# Fitting a minibinder to a microsporidian proteasome alpha subunit

A tyrosine near the N terminus of the target, a proteasome subunit alpha type from Tubulinosematidae, nestled between the third and fourth helices of the starting 79-residue minibinder. The binder's first two helices reached across a neighboring, largely hydrophobic helical face. All structures and binding effects described here were computed, and none was measured.

Target sequence: MSYTEALNVFSPDGRLIQVEYAHHASEQGSLITANVTTGAVIICIEKKTAIKNLISKSKLLKVAENIYFSYSGLASDAQTIFTRLSLFYHNYKIETDTYPDISLLAMELGVIKFKYTIEGGKRPFGVRSILVGFDDKPRVFIIEPDGNYGEYNNATLGYKNDKVEFNKVEVQNKHVTLHKKDETISSDLTNVVYNDLFMTVKSMSDAIKIDHKRIECFIVTKENCYLVSEDTIKDIINE

Starting binder: MSKEEQVEYFVRFNAKTILEAYFKDKKKAKLLLRFFIGQIKASKEFGDPLKNLENIKEVFKEKGVDFDKFLEEVIKDAQ

Predicted complex (target, then binder):
């Protein structure tokens, strides 16, 4: 049998792994909205609770300077996935003395999820994952619990993602306040980037009607990840 | 590394994983190969599927395993 004939037998196959629990768990997690814009990815993440006096970590986890991971679903599963993906990244760097593209990480994350599911005594991960970042351009990938993945310009996952609408807007561009580490930066975004930021924030706030303090929003560029200030989010939601 | 070189690394990396399973749990190895070929076919990020299959074959050959015979077994199980 030729390899061409063999390829016709196979499909992109997730049906072996379709498990109601994993699907249900991933649908109950925090809402995430994300959009590719000119030179950046904008990603907004719902905080399910604002627990005072606890050390609160962002759900946007750094894989590389230009690649970030987030998730909706079971946090323990997400940490396992993130650790295995980070190990792949590290080993790739050691073995090749170069860095993998975001698309390669999306491919590997799919394999990680599938391998875990077929191991004896294991269950599918209860997590839908999102990778945001850059190859030569801004990109967004969603990786399903079964290991299938897709690339998106407009992405949503988690609780009430079916209520999210990405309505194109033309709004008056305003100064935004961004945070990077200890710094607070006032910035004039381009009209395109500001409109997409506005859309990304509004798509979440309209879907779940939450307070601005419960939204983390990031602008991921090729070299930097900026946290959008709560005041900027508040202004967008109230407009 | 070029995109083509990254894909070759990735394909050979996963071929080694499948081969490790082949020696421990051949049923698991069949499932892994079936999934991986499906991804190769579905995604333009992988480039030429025939080249990718040849790279898997080379990894198997390095450990004295006949990939073509194993692939035929996977195909029979899928039908």
């Amino acid at each position: 049998m030729s390899y061409t004939e063999a390829l016709n037998v196979f499909s992109p196959d997730g049906r072996l792994i379709q498990v109601e629990y994993a699907h249900h768990a991933s649908e109950q997690g925090s809402l995430i909205t994300a959009n590719v814009t000119t030179g950046a990815v904008i990603i907004c993440i719902e905080k399910k609770t604002a627990i005072k006096n606890l050390i609160s970590k962002s759900k946007l986890l750094k894989v590389a300077e230009n690649i970030y991971f987030s998730y909706s679903g079971l946090a323990s599963d997400a940490q396992t996935i993130f650790t295995r993906l980070s190990l792949f990244y590290h080993n790739y760097k050691i073995e090749t003395d170069t860095y993998p593209d975001i698309s390669l990480l999306a491919m590997e994350l799919g394999v990680i999820k599938f391998k875990y599911t077929i191991e004896g005594g294991k269950r599918p991960f209860g997590v839908r994952s999102i990778l945001v970042g850059f190859d030569d351009k801004p990109r967004v990938f969603i990786i399903e619990p079964d290991g299938n993945y897709g690339e998106y310009n407009n992405a949503t996952l988690g609780y009430k993602n079916d209520k999210v609408e990405f309505n194109k807007v033309e709004v008056q561009n305003k100064h935004v306040t961004l945070h990077k580490k200890d710094e607070t930066i006032s910035s004039d975004l381009t009209n395109v980037v500001y409109n997409d930021l506005f859309m990304t924030v509004k798509s979440m706030s309209d879907a779940i009607k939450i307070d601005h303090k419960r939204i983390e929003c990031f602008i991921v560029t090729k070299e930097n990840c900026y946290l959008v200030s709560e005041d900027t989010i508040k202004d967008i939601i109230n407009e | 590394m070029s995109k083509e070189e990254q894909v070759e690394y990735f394909v050979r990396f996963n071929a080694k994983t499948i081969l490790e399973a082949y020696f421990k749990d051949k049923k698991k190895a069949k499932l892994l190969l079936r999934f991986f070929i499906g991804q190769i076919k579905a995604s333009k990020e992988f480039g030429d599927p025939l080249k990718n299959l040849e790279n898997i074959k080379e990894v198997f050959k390095e450990k004295g395993v006949d990939f073509d015979k194993f692939l035929e077994e996977v195909i029979k199980d899928a039908q």

Each round edited the incumbent, the best binder up to that point, and was judged against it.

## Round 1: L50E

Binder L50, in helix 3, rested against target Y3. With glutamate there, computed binding went up, and L50E entered the incumbent. E50 kept the Y3 contact and hydrogen-bonded to the side chain and backbone of target T4. A carboxylate probably suited this polar start of a target helix, where leucine had no hydrogen bonds to offer.

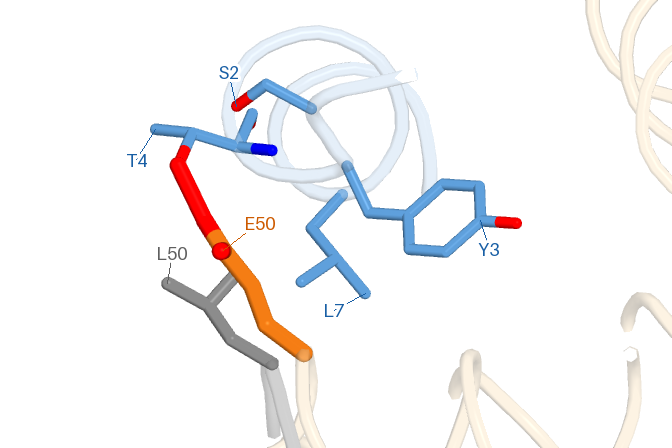
L50E beside target Y3, T4 and L7, with the old side chain gray, the new one orange and target residues blue. Here and below, any dashes link polar atoms that lie close in one sampled model; the text follows the consensus of the predictions, so the two can differ.

## Round 2: E45H/L71Y

Binder loop residue E45 formed a salt bridge with target R139 and a hydrogen bond with S103, while binder L71, in helix 4, touched target Y3 and F10. The pair was expected to reduce affinity sharply. The variant could not be placed reliably, so its contacts were unknown. Either the lost negative charge or crowding by tyrosine could have been responsible.

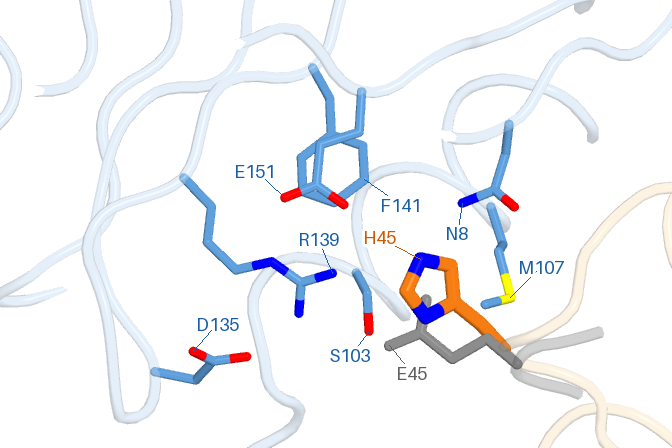
E45H near target S103, D135, R139 and E151.

## Round 3: F10R/F13T

In helix 1, binder F10 lay among target F88, L104, M107 and E108, and binder F13 also met F88. Computed binding fell steeply, and no dependable complex emerged. Exchanging both rings for charged or polar groups plausibly left a mostly hydrophobic patch poorly covered, though neither edit was tested alone.

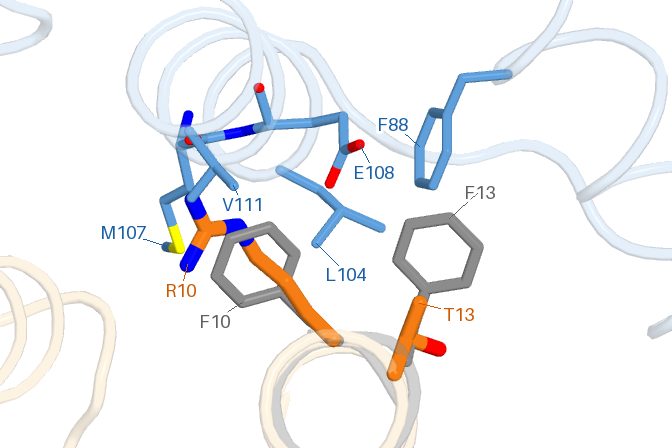
F10R/F13T facing target F88, L104, M107 and E108.

## Round 4: F35N

The ring of binder F35, in helix 2, covered target G110, V111, F114 and G147. Asparagine was expected to reduce affinity. N35 reached only F114, and binder L31 lost its hold on that residue. Glycines leave room for a large flat side chain, and a small amide probably could not fill the space.

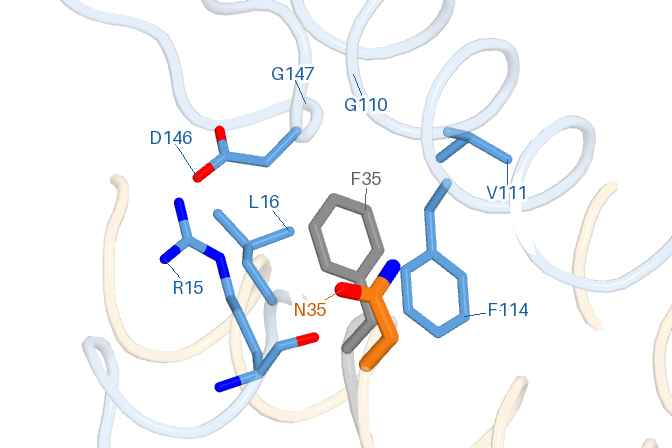
F35N with target G110, V111, F114 and G147.

## Round 5: Q6N/F46L

Binder Q6, in helix 1, hydrogen-bonded to the side chain and backbone of target D101 and touched L104. Binder loop residue F46 leaned on target L104 and M107. Computed binding dropped a long way. N6 bonded to target Y92 and T98 instead, and L46 retained only M107. Both smaller side chains had let go of L104, which may explain the loss, but their shares could not be separated.

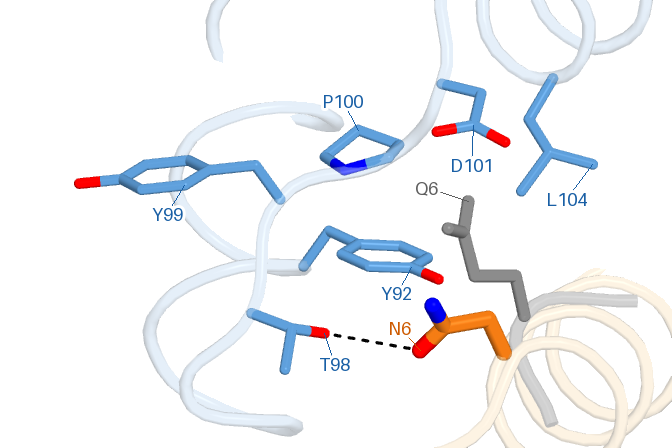
Q6N among target Y92, T98, D101 and L104.

## Round 6: Y9F/L31E

Binder Y9, in helix 1, lay along target Y92, E95 and T96 and hydrogen-bonded to E95. Binder L31, in helix 2, met target F114 and I118. Together the edits were expected to reduce affinity. Both new residues kept those neighbors, but F9 lacked the hydrogen bond and E31 set a charge against nonpolar side chains. Either could have been costly.

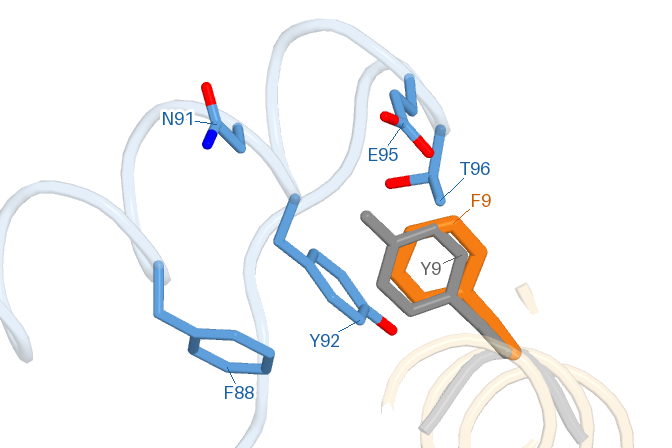
Y9F alongside target Y92, E95 and T96.

## Round 7: K41E/F46S

From helix 2, binder K41 donated hydrogen bonds to the backbone of target L7 and F10, while binder F46 covered target L104 and M107. Computed binding went down. E41 still touched L7 but made neither bond, and S46 had no lasting contact. Glutamate cannot donate to backbone carbonyls as lysine does, and serine offers little nonpolar surface, so both may have contributed.

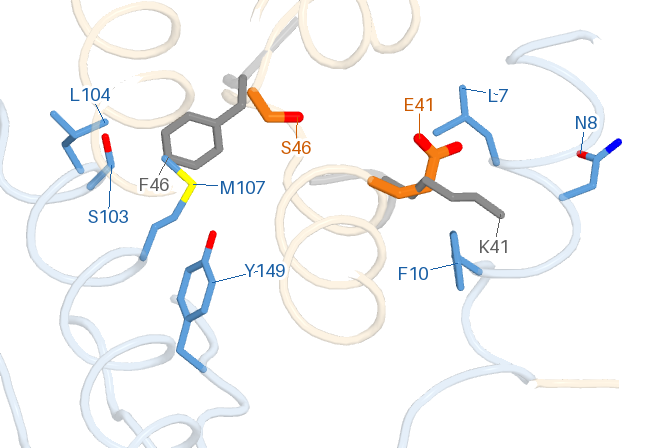
K41E/F46S near target L7, F10, L104 and M107.

## Round 8: F10Y/T17V

Binder F10 occupied the patch formed by target F88, L104, M107 and E108, and binder T17, further along helix 1, touched target K115. This pair was expected to enhance affinity, and both edits joined L50E in the incumbent. Y10 preserved the ring's contacts and added hydrogen bonds to the side chain and backbone of E108, while V17 stayed against K115. The hydroxyl was a plausible source of the gain, but valine's greater helix propensity or nonpolar surface may also have helped.

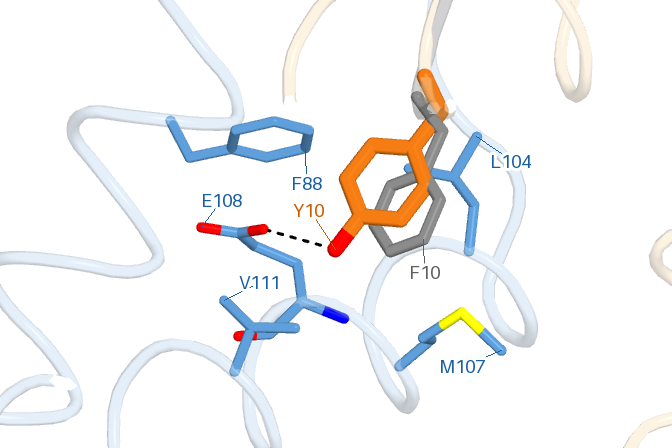
F10Y amid target F88, L104, M107 and E108.

## Round 9: E45W/L53W

Binder E45 paired with target R139 and S103, although acidic D101 and E151 were close. Binder L53, in helix 3, touched target Y3 and L7. With both tryptophans, computed binding went far down. W45 lay on target L104 and M107, giving up the salt bridge and hydrogen bond, and W53 added target A6. Binder K3 also lost its bonds to target D101 and S103. The added bulk apparently could not replace these polar links.

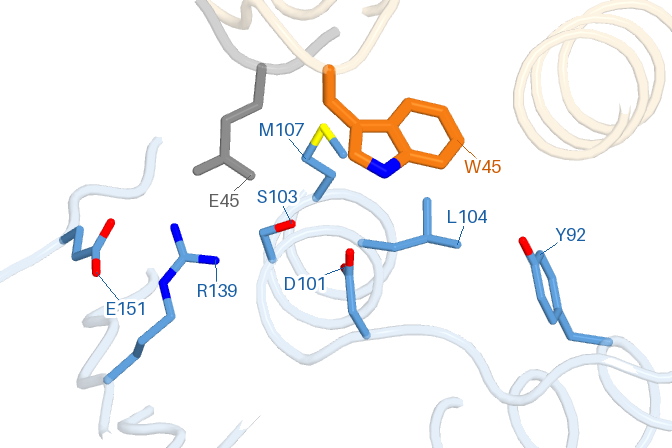
W45 from the E45W edit, with target S103, L104, M107 and R139.

## Round 10: F36L

Binder F36, in helix 2, only grazed target M107 and V111. Leucine was expected to reduce affinity greatly. L36 made no persistent contact, and binder K28, L32 and I40 lost contacts with target I118, K115 and M107, respectively. The ring's own slight contact did not explain so large an effect; it may have braced helix 2 against the target.

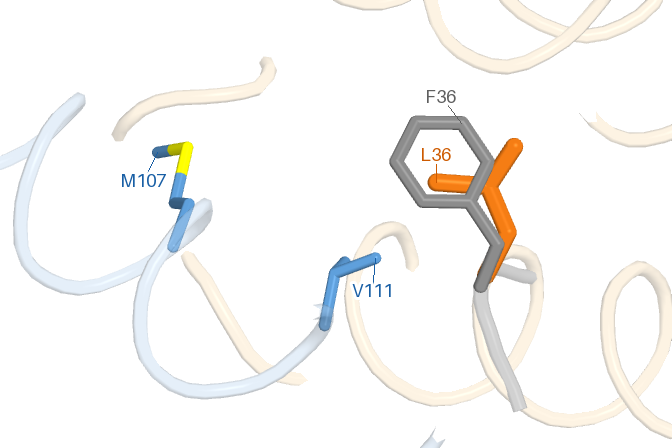
F36L opposite target M107 and V111.

## Round 11: A42N

Late in helix 2, binder A42 sat against target P12. Computed binding hardly moved, and the incumbent stayed. N42 merely brushed the proline, suggesting that this spot tolerated an amide without offering it a partner.

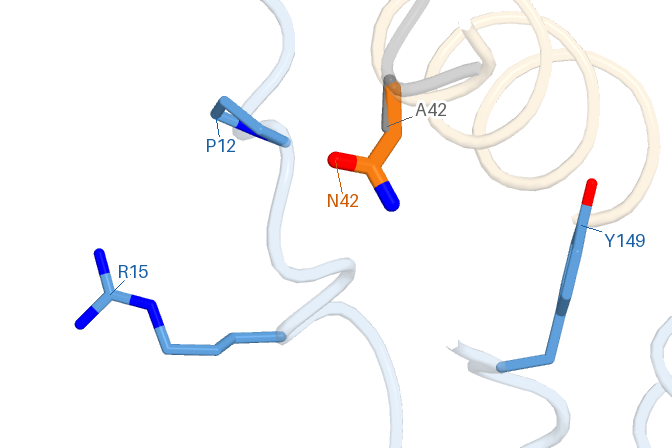
A42N next to target P12, R15 and Y149.

## Round 12: Y10M/E45D

Binder Y10 filled the target's F88/L104 patch and hydrogen-bonded to E108, and binder E45 engaged target R139 and S103. The edits were expected to leave affinity about the same and were not kept. M10 lost the hydrogen bonds and the M107 contact but reached target Y92, while D45 retained the R139 salt bridge. Unless the edits offset each other, nonpolar bulk at 10 and an acid at 45 seemed sufficient.

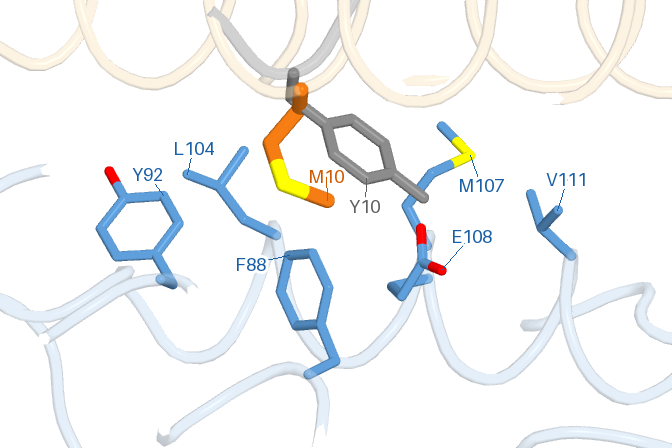
Y10M with target F88, Y92, L104 and E108.

## Round 13: D68E

Binder D68, in helix 4, touched and hydrogen-bonded to target Y3. Lengthening the acid left computed binding roughly level, so the incumbent stood. E68 only skimmed the tyrosine, implying that the original bond contributed little, perhaps because water competes for it.

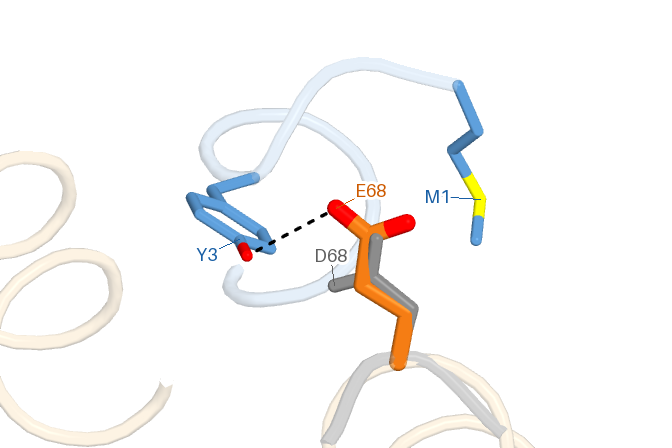
D68E near target M1 and Y3.

## Round 14: K27E/N52S

Neither binder K27, in helix 2, nor binder N52, in helix 3, was in regular contact with the target. Computed binding went up, and both edits passed into the incumbent. The new residues also stayed clear of the target. Elsewhere, binder E50 gained target L7 and binder I75 lost target F10. These contacts did not explain the gain, which may have come through the binder's own fold or charge.

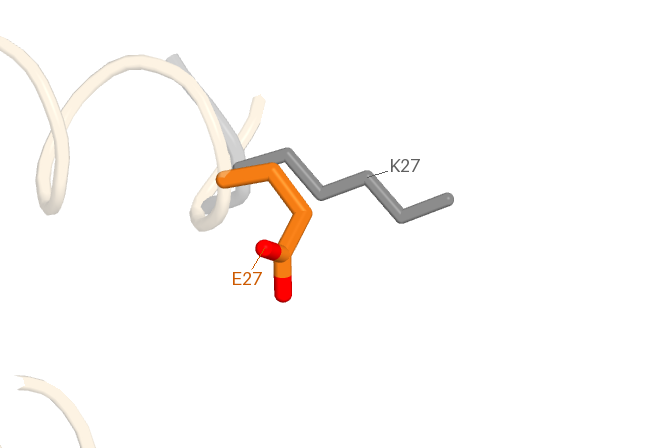
K27E, with no target residue close enough to be drawn.

## Round 15: E54A

In helix 3, binder E54 lay against target Y3. Trimming it to alanine made no appreciable difference to expected affinity, and the edit was set aside. A54 scarcely reached Y3, whose other binder neighbors probably covered it well enough.

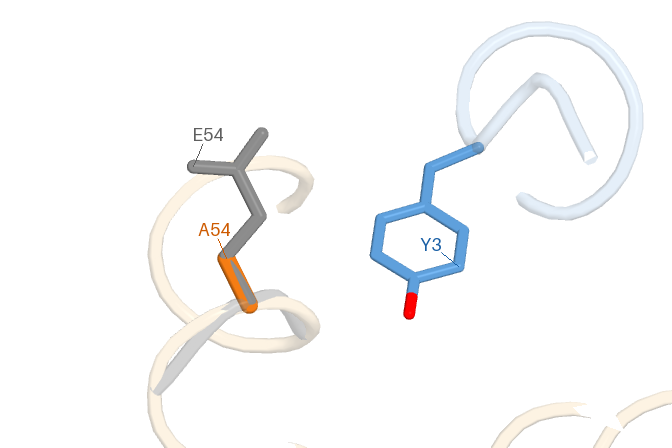
E54A beside target Y3.

## Round 16: V17D/I37Y

Binder V17 touched target K115, and binder I37, in helix 2, touched target F10. Computed binding held about steady, leaving the incumbent in place. D17 formed a salt bridge with K115, and Y37 met target L7 instead of F10. Binder K41, P49 and E50 each lost an interaction with L7, so gains and losses may have cancelled.

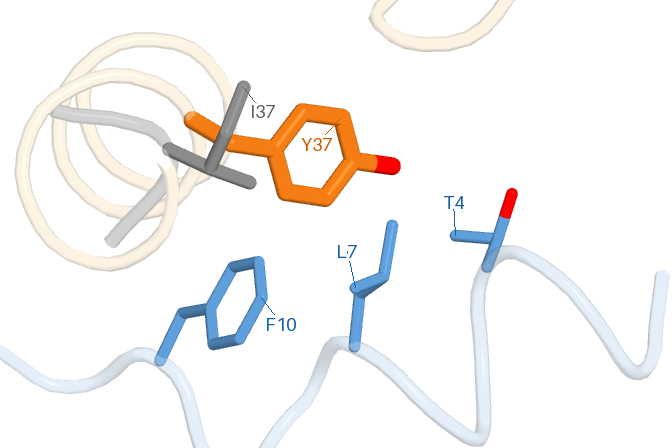
I37Y near target T4, L7 and F10.

## Round 17: F13I/S43D

Binder F13 rested on target F88, while binder S43, at the end of helix 2, lightly touched target M107 and Y149. Expected affinity was essentially unchanged, and neither edit was adopted. I13 all but left F88, and D43 hydrogen-bonded to Y149. The new bond may have balanced the thinner packing, or both may have been minor.

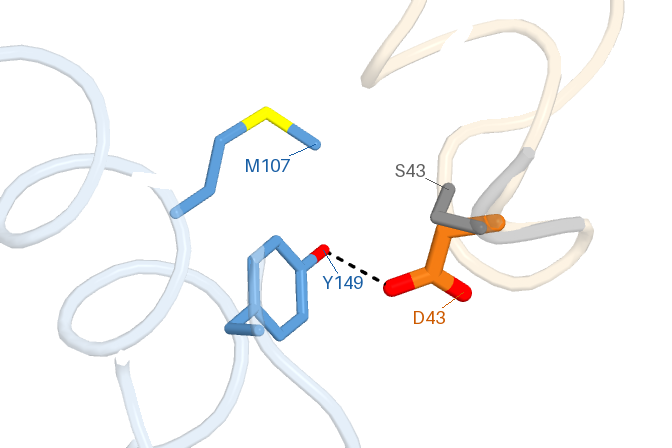
S43D with target M107 and Y149.

## Round 18: M1S/Q6K

Binder M1, at the N terminus, lay on target T96 and T98, and binder Q6 hydrogen-bonded to the backbone of target D101. Computed binding went down heavily. No trustworthy arrangement of the complex was found, leaving the cause open. As in round 5, a large loss accompanied the replacement of Q6, but again a second edit was present.

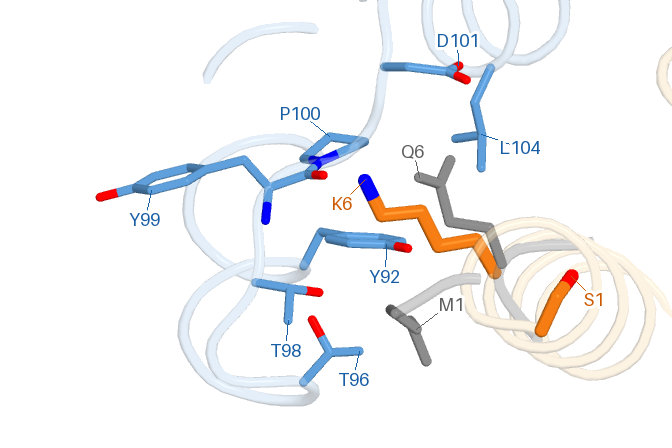
M1S/Q6K laid onto the earlier design's pose, near target T96, T98 and D101.

## The final design and what the target wants

The best design was the incumbent from round 14, carrying F10Y/T17V/K27E/L50E/N52S. Its computed binding was far above the start's, and its interface was predicted with confidence.

Final binder: MSKEEQVEYYVRFNAKVILEAYFKDKEKAKLLLRFFIGQIKASKEFGDPEKSLENIKEVFKEKGVDFDKFLEEVIKDAQ

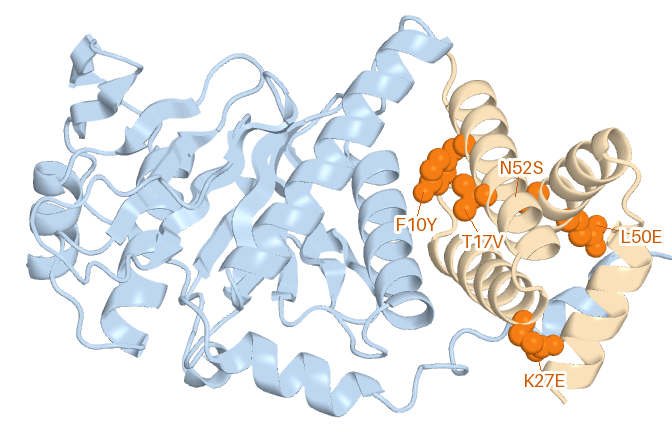
The whole final complex, with the target pale blue, the binder pale orange and side chains that differ from the start as orange spheres.

The predictions favored phenylalanine at binder 35, over target G110, V111 and F114, and at binder 36, despite its slight contact. Single edits supported both, and also supported glutamate at binder 50, bonding to target T4.

Paired edits gave less certain guidance. They favored a large uncharged side chain, such as tyrosine or methionine, at binder 10 against target F88 and L104, and an acid at binder 45 facing target R139. They also supported keeping binder Q6 by target D101, binder K41 by the target L7 backbone, and binder F46 on target L104 and M107. Binder positions 42, 54 and 68 accepted the substitutions tried, with no predicted benefit.

The predictions argued against shrinking the aromatics at binder 35, 36 and 46 and, more tentatively, against placing charge on the hydrophobic face at binder 10 or 31, or trading the acid at binder 45 for a ring.